# A minibinder at the surface of Serratia PapK

The target was the fimbrial adapter PapK from Serratia: MNRYLGIGIALLSAIGAMGNAMAAKPIELKFSGTLLEKQCIHDSSTDAQTVELPLLSVKYFQHYGRGPTTRFALRFKDCSTATLNKQVQMVFHSPQVVSVDGVTMLPTAGGTGVVLGLNNADGQPIVPETPFRAGVISQTGLGSSNALFFEVYPLVIDRNDVEPGEYSATVTFEMSYL

The starting design was a minibinder of 66 residues: SDETAEEIRENVERYLEENEDQPEAYEAEGLSGEEAEINEEIKREVAQYVAMQREKIEELEEEEAQ

Co-folded model of the target and the binder:
């Protein structure tokens, strides 16, 4: 069985705006990945890929309870010819999780009260530590690129307990080819 | 960041669509003065974010045209 195991680190970083009177800076969600055995190369400008979320005020979260969904990609270049047409199985790792109405979400650093929902490309929740199928390698060889798509959104469990500030979460990922 | 101009454009469209599906945020009918003020602040926030993202898209597309 030819199994390639890659461990990646993703950083989810976002800054919540302070009230309506304070302009807030862009909020970033950071993802990163490290492949233990290269059959594909994670195509990121840094060791940790960052996913930015829309800048939202405390009033926005108090009024709606969540922010909009952000679609993002993990890109992989120069996949070996051995991976052509293989199904990518992925596992995300998070040091902590929280359950919100039966959905597993990511707690964030920063004390804002924000948690993150993380979905696959079809909008289905991803449960950390549980393997799922993330896509198919369709291009291989030098100069090739493959993209796997995901969704993330911020949510507050208690609209009355939202604090301004930066929020972030870190996940890692592993890939195998079936 | 690793975002492409197309990805940013798609996320801006989704952001606008999700905000339009919340009519209290864009419709002031039946709202109190305080609720109407909050809705207007949120509309300005949305508009400001969209303007910032469109500028970022333009910069990326100029780089890609090289």
């Amino acid at each position: 069985m030819n199994r390639y195991l890659g461990i990646g680190i993703a950083l989810l970083s976002a800054i919540g705006a302070m009230g309506n009177a304070m302009a807030a800076k862009p909020i970033e969600l950071k993802f990163s990945g490290t492949l233990l055995e290269k059959q594909c190369i994670h195509d990121s400008s840094t060791d940790a890929q960052t996913v930015e979320l829309p800048l939202l005020s405390v009033k926005y979260f108090q009024h709606y309870g969540r922010g909009p969904t952000t679609r993002f990609a993990l890109r992989f270049k120069d996949c070996s010819t051995a991976t052509l047409n293989k199904q990518v199985q992925m596992v995300f790792h998070s040091p902590q999780v929280v359950s919100v109405d039966g959905v597993t979400m990511l707690p964030t650093a920063g004390g804002t009260g924000v948690v993150l929902g993380l979905n696959n490309a079809d909008g289905q929740p991803i449960v950390p530590e549980t393997p799922f199928r993330a896509g198919v390698i369709s291009q291989t060889g030098l100069g090739s690129s493959n993209a796997l798509f995901f969704e993330v959104y911020p949510l507050v469990i208690d609209r009355n307990d939202v604090e301004p500030g930066e929020y972030s979460a870190t996940v890692t990922f592993e890939m195998s080819y079936l | 960041s690793d975002e492409t101009a197309e990805e940013i454009r798609e996320n801006v469209e989704r952001y606008l669509e999700e905000n339009e599906d919340q009519p209290e945020a864009y419709e002031a009918e039946g709202l109190s003065g305080e609720e109407a003020e909050i809705n207007e602040e949120i509309k300005r926030e949305v508009a400001q974010y969209v303007a910032m993202q469109r500028e970022k898209i333009e910069e990326l597309e100029e780089e890609e045209a090289q």

The site on PapK included a helical patch bearing Lys59, Tyr60, His63 and Tyr64. Loops on either side supplied Pro54, Leu56, Ser57 and the stretch from Arg66 to Thr69, which led into a strand carrying Thr70, Arg71 and Arg75. Another target loop presented Ser44 and Ser45. The binder faced this surface with two helices and its amino-terminal loop.

All structures and outcomes here were computed, and none was confirmed by experiment. A script chose the replacements, and each trial was built on and compared with the working design, the best one up to that point.

## The first helix and the amino-terminal loop

Trial 1 made the replacement N11D in the binder's first helix, where Asn11 rested against target Thr70 and Arg71 and hydrogen-bonded to the Arg71 backbone. Predicted binding was reduced, and the variant could not be placed reliably on the target. Aspartate is close to asparagine in shape but lacks its amide hydrogens, so the backbone contact may have needed a hydrogen bond donor.

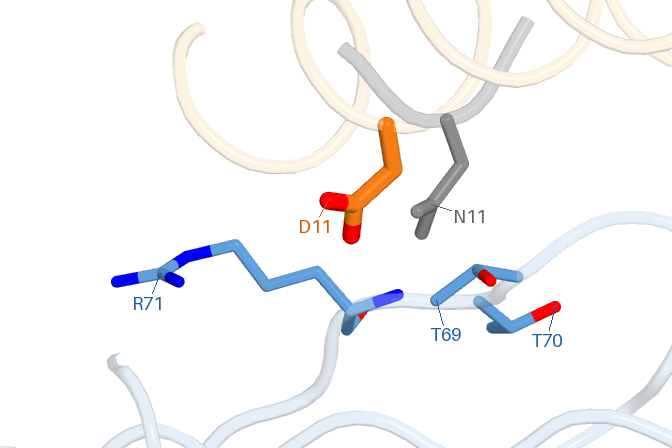
N11D is overlaid on the earlier pose, with the old side chain in gray, the new one in orange, and target Thr69, Thr70 and Arg71 in blue. Only one of the repeated predictions is pictured each time, with dashes for its possible hydrogen bonds; the text goes by what most predictions agree on, which may be fewer bonds.

Trial 2 combined Y15L and E18Q on the same helix. Binder Tyr15 lay against target Leu56 and Pro68, while binder Glu18 touched that proline and hydrogen-bonded to the backbone of target Thr69. The pair reduced predicted binding and left the binder's position uncertain. Losing a broad aromatic ring or a negative charge could have mattered, but the two effects could not be separated.

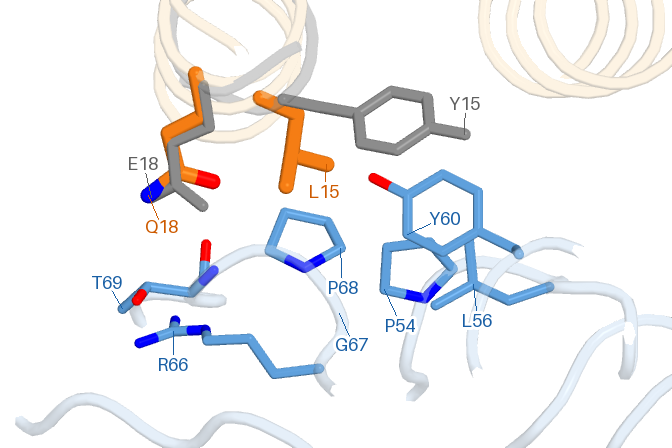
Y15L and E18Q are overlaid on the earlier pose, among target residues including Leu56, Pro68 and Thr69.

In trial 3, D2N removed the charge from binder Asp2, a loop residue that hydrogen-bonded to target Ser44 and Ser45 and touched Gln49. Predicted binding was essentially unchanged, and Asp2 stayed. The charge may have been dispensable, although the modelled complex was too uncertain to show whether asparagine kept those bonds.

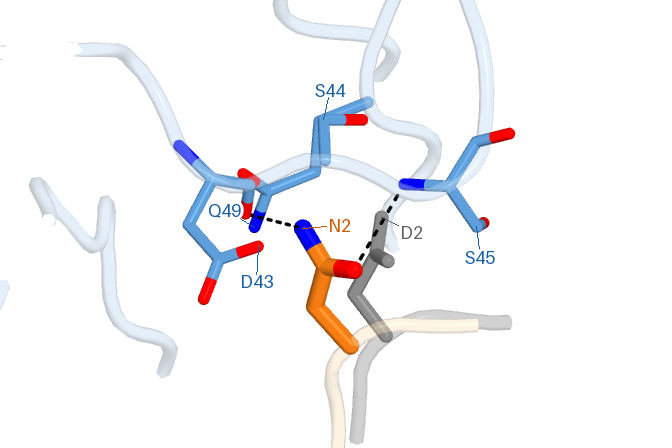
D2N is shown with target Asp43, Ser44, Ser45 and Gln49.

## The face of the second helix

Trial 4 introduced E45L in the second helix. Binder Glu45 sat against target Leu56, Ser57 and Tyr60, with hydrogen bonds to both the side chain and backbone of Ser57. The result was reduced predicted binding, with no dependable placement of the binder. Leucine might seem a good neighbour for a leucine and a tyrosine, but its side chain cannot accept hydrogen bonds, which probably counted for more here.

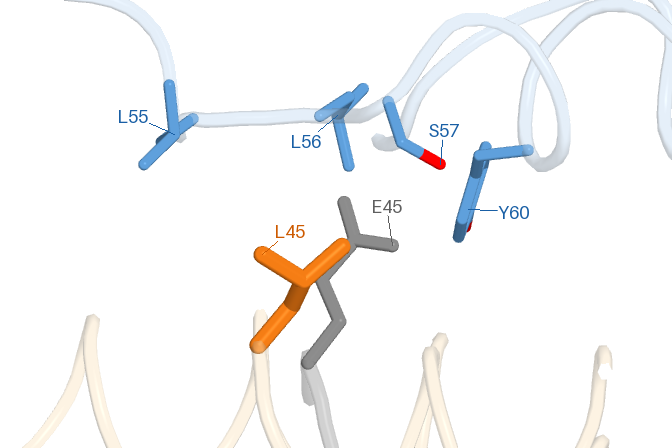
E45L appears beside target Leu55, Leu56, Ser57 and Tyr60.

Trial 5 paired E18D with E45L, altering the binder glutamates that bonded to target Thr69 and Ser57, respectively. Predicted binding was again reduced, and the new contacts could not be trusted. Aspartate has a shorter reach than glutamate, but since E45L had been unfavorable alone, this trial said little about position 18.

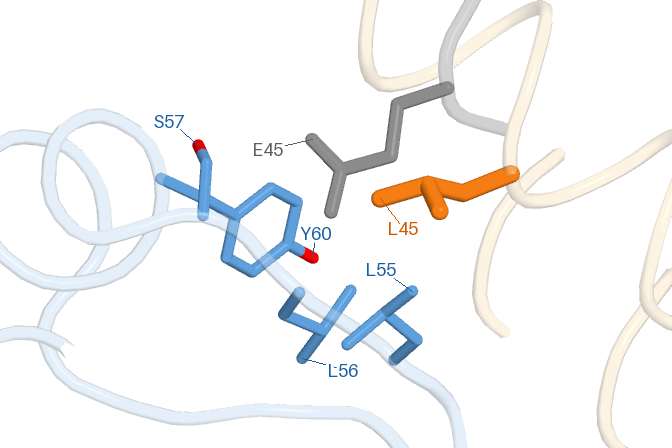
E45L, one of the paired replacements, is drawn with target Leu56, Ser57 and Tyr60.

Trial 6 tested N39E at a second-helix asparagine that hydrogen-bonded to target His63. This improved predicted binding, and the variant became the working design. Binder Glu39 kept the hydrogen bond and also pressed against the histidine. Its extra methylene group plausibly let it lie along the ring while still offering an acceptor.

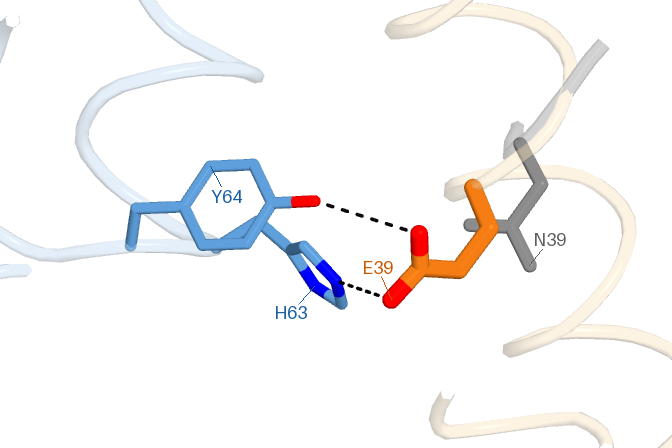
N39E is shown with target His63 and Tyr64.

## Around target Tyr64 and the interface margins

Trial 7 made Q22F in the first helix, where Gln22 leaned on target Tyr64. Predicted binding stayed about the same, so the replacement was set aside. Phenylalanine touched target Arg66 as well as Tyr64, but the wider contact brought no evident benefit.

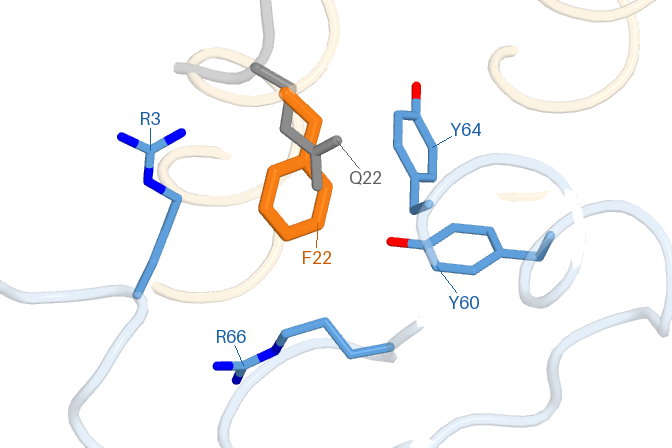
Q22F is drawn with target residues including Tyr60, Tyr64 and Arg66.

Trial 8, E55A, trimmed a second-helix glutamate that had no consistent partner on the target. There was little change in predicted binding, and Glu55 was retained. Alanine found no partner either. Elsewhere, binder Glu18 lost a hydrogen bond to target Thr69, apparently at little cost.

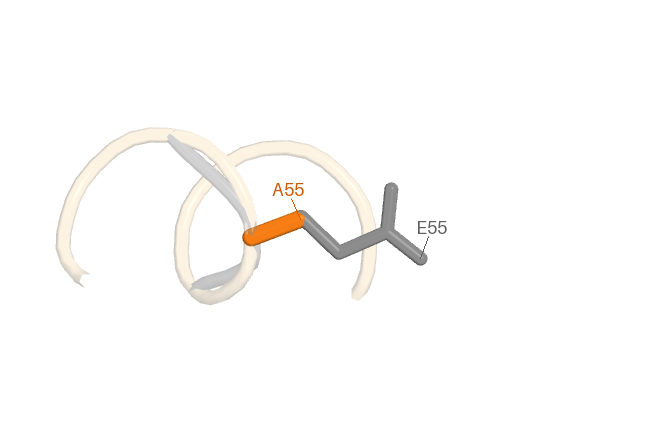
E55A is shown with no target residue near enough to be drawn.

In trial 9, E37V replaced another second-helix glutamate without a lasting target contact. Predicted binding was effectively unchanged, and the working design stood. Valine likewise made no regular contact, and the loss of packing between binder Ile38 and target His63 seemed to be tolerated.

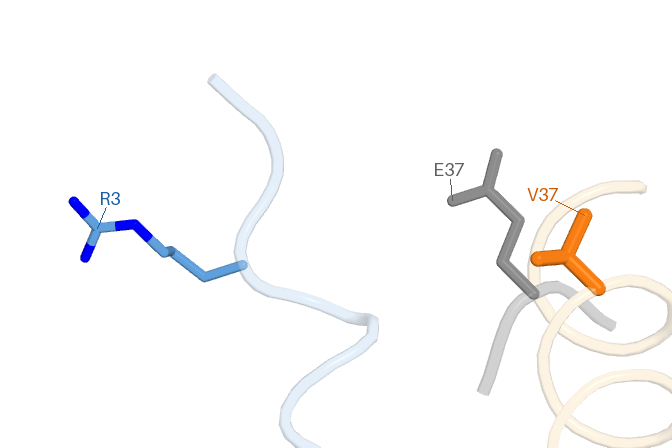
E37V is shown with target Arg3.

Trial 10 made P23S in the first helix, at a proline that did not steadily touch the target. Predicted binding was greatly improved, and Ser23 was carried forward with Glu39. The serine itself only grazed target Tyr64, but other contacts appeared along the helix: binder Tyr15 met target Pro54, binder Glu18 settled against target Thr69, and binder Gln22 hydrogen-bonded to target Tyr60.

Proline restricts backbone geometry and lacks the amide hydrogen used in helical hydrogen bonds. Replacing it may have let the helix seat itself more closely, which would explain a large effect from a residue so marginal to the interface.

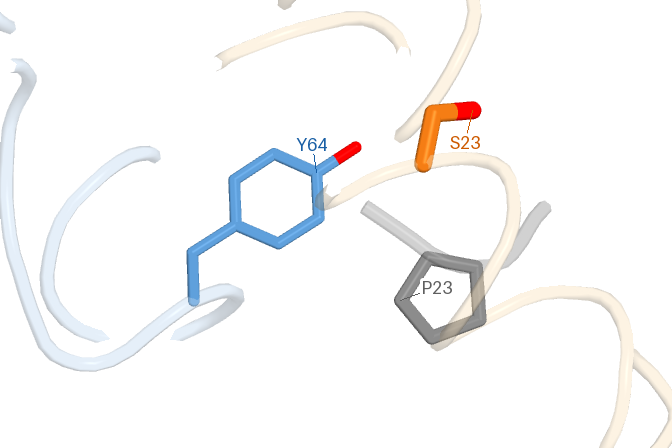
P23S appears beside target Tyr64, with the old binder overlaid on the new pose.

Trial 11 tested K56R in the second helix. Binder Lys56 had formed a salt bridge with target Glu52 in the starting design, but had no persistent contact in the working design. The replacement left predicted binding about level and was not kept. Arginine preserved the charge and did not restore the bridge.

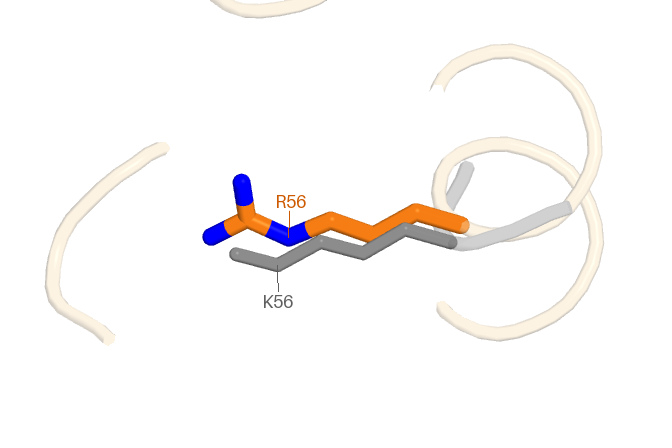
K56R is shown without any target residue in drawing range.

Trial 12 combined Q22F and E29K in the first helix. By then, binder Gln22 touched target Tyr64 and hydrogen-bonded to Tyr60 and the backbone of Arg66, while binder Glu29 had no regular target partner. Together the replacements improved predicted binding, and both entered the working design.

Binder Phe22 gave up those hydrogen bonds and spread across target Tyr64, Arg66, Gly67 and Pro68, whereas Lys29 made no stable contact. Binder Asn19 gained packing against target Tyr60, and binder Tyr15 lost its contacts with target Leu56 and Tyr60. A flat ring suits a surface of tyrosine, glycine and proline, yet Q22F alone had been neutral before Ser23 arrived. The ring may have fitted better after that change, the charge reversal at position 29 may have helped, or both.

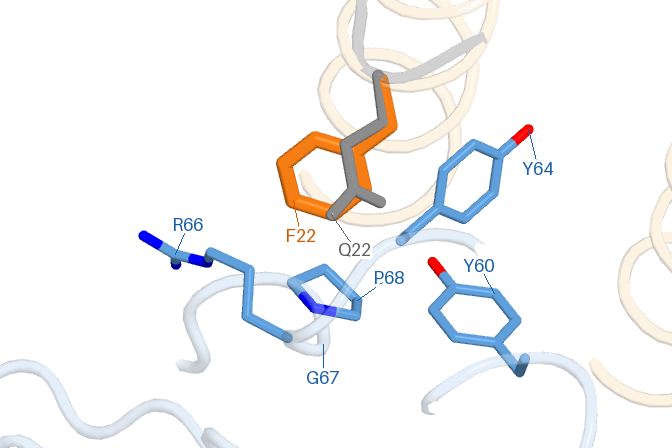
Q22F is shown with target Tyr60, Tyr64, Arg66, Gly67 and Pro68, with the old binder overlaid on the new pose.

## Polar contacts along the binder

Trial 13 returned to binder Asn11 with N11F. The asparagine lay against target Thr70 and still hydrogen-bonded to the Arg71 backbone. Predicted binding was sharply reduced, and no reliable arrangement of the complex emerged. Both aspartate and phenylalanine lack a side-chain donor, which suggested that the small amide mattered, and the ring's bulk may have added to the penalty.

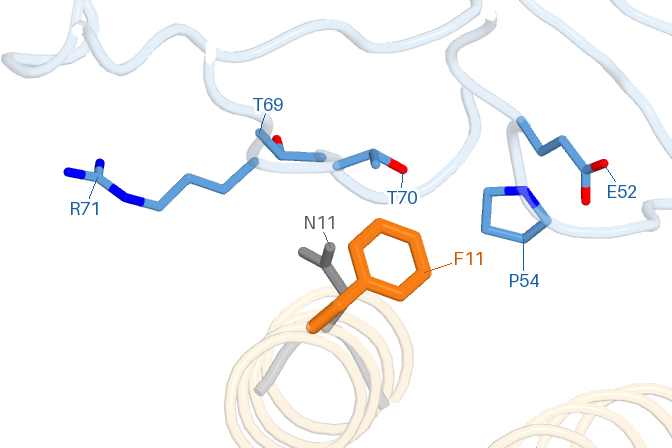
N11F is overlaid on the earlier pose near target residues including Thr69, Thr70 and Arg71.

Trial 14 made E7A and R14N in the first helix. Binder Glu7 formed a salt bridge with target Arg75, and binder Arg14 lay against target Thr69 and Arg71, bringing like charges close together. Predicted binding was greatly reduced.

Ala7 had no lasting contact, and Asn14 only brushed the arginine's former partners. Binder Asp2 also lost its hydrogen bonds to target Ser44 and Ser45, although binder Tyr15 and Glu41 gained packing on target Leu56 and Lys59, respectively. Any relief from charge repulsion was apparently outweighed by the lost contacts, but neither replacement could be singled out.

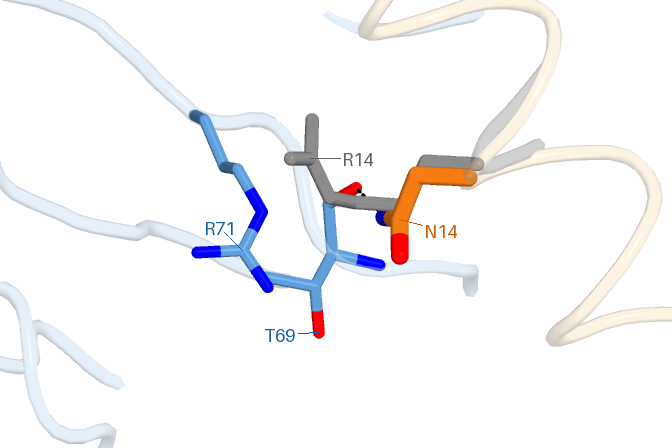
R14N is drawn beside target Thr69 and Arg71.

Trial 15 joined D2N with E45N. Binder Asp2 hydrogen-bonded to target Ser44 and Ser45, while binder Glu45 bonded to target Ser57 and rested on Leu56 and Tyr60. This combination reduced predicted binding.

Asn2 kept the bonds to target Ser45 alone, and Asn45 scarcely reached target Ser57. Binder Ile38 also lost contact with target Lys59, while binder Tyr15 regained target Leu56. Because D2N had been neutral in the starting design, E45N was the likelier cause. Taken with E45L, this suggested that the position needed glutamate's length as well as its acceptors or charge.

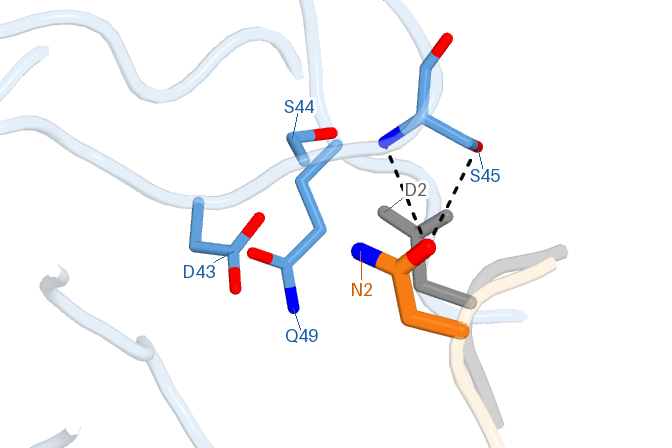
D2N, one of the paired replacements, appears with target Asp43, Ser44, Ser45 and Gln49.

Trial 16 changed neighbours in the second helix with I38T and E39R. Binder Ile38 contacted target Lys59 and His63, while binder Glu39 lay against His63 and hydrogen-bonded to it and to target Tyr64. Predicted binding was reduced, so neither was kept.

Thr38 touched the same residues as isoleucine had, but Arg39 no longer engaged the target, and binder Asn19 lost its packing on target Tyr60. Arginine offers donors where asparagine and glutamate could both accept a hydrogen bond. That made E39R the more plausible cause, though it was not tested alone.

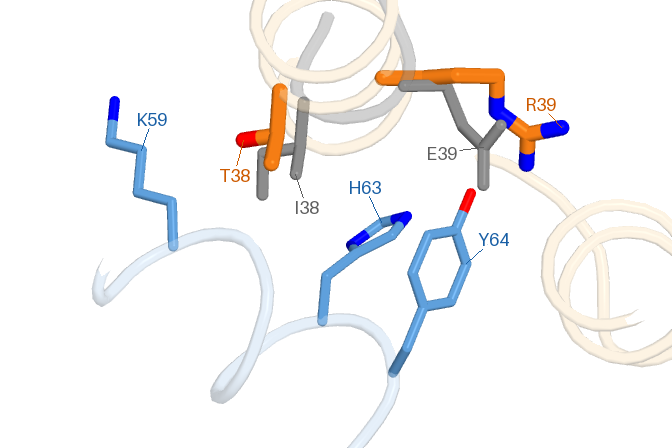
I38T and E39R are shown with target Lys59, His63 and Tyr64.

## The interface as a whole

The best design came from trial 12 and carried Q22F, P23S, E29K and N39E: SDETAEEIRENVERYLEENEDFSEAYEAKGLSGEEAEIEEEIKREVAQYVAMQREKIEELEEEEAQ

Its predicted binding was greatly improved over the start, and its interface was modelled with confidence.

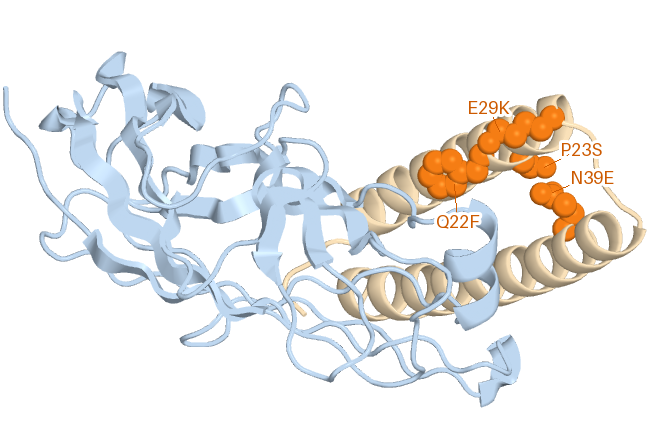
The final complex is shown with the target in pale blue, the binder in pale orange and the side chains that differ from the start as orange spheres.

The predictions favored a binder that covered the target's helical patch and adjoining loops with aromatic and aliphatic side chains. Binder Ile42 sat against target Tyr60, His63 and Tyr64, with binder Tyr26 and Ile38 also meeting His63. Binder Tyr15 touched target Pro54 and Pro68, and binder Tyr49 shared Pro54. Binder Phe22 covered target Tyr64 and the following loop, though it was favored only in company with Ser23 and Lys29. Positions 26, 42 and 49 were never varied, so their roles rested on the modelled structure alone.

Around that packing, the predictions favored polar groups of the right reach: a small amide at binder position 11 for the target Arg71 backbone, glutamate at 45 for target Ser57, and glutamate at 39 for target His63 and Tyr64. They strongly preferred serine to proline at binder position 23. They disfavored aspartate or a bulky ring at 11 and leucine at 45, as well as the paired replacements Y15L with E18Q, E7A with R14N, D2N with E45N, and I38T with E39R. A new design guided by these predictions would preserve the binder's polar anchors and avoid trading them for hydrophobic bulk.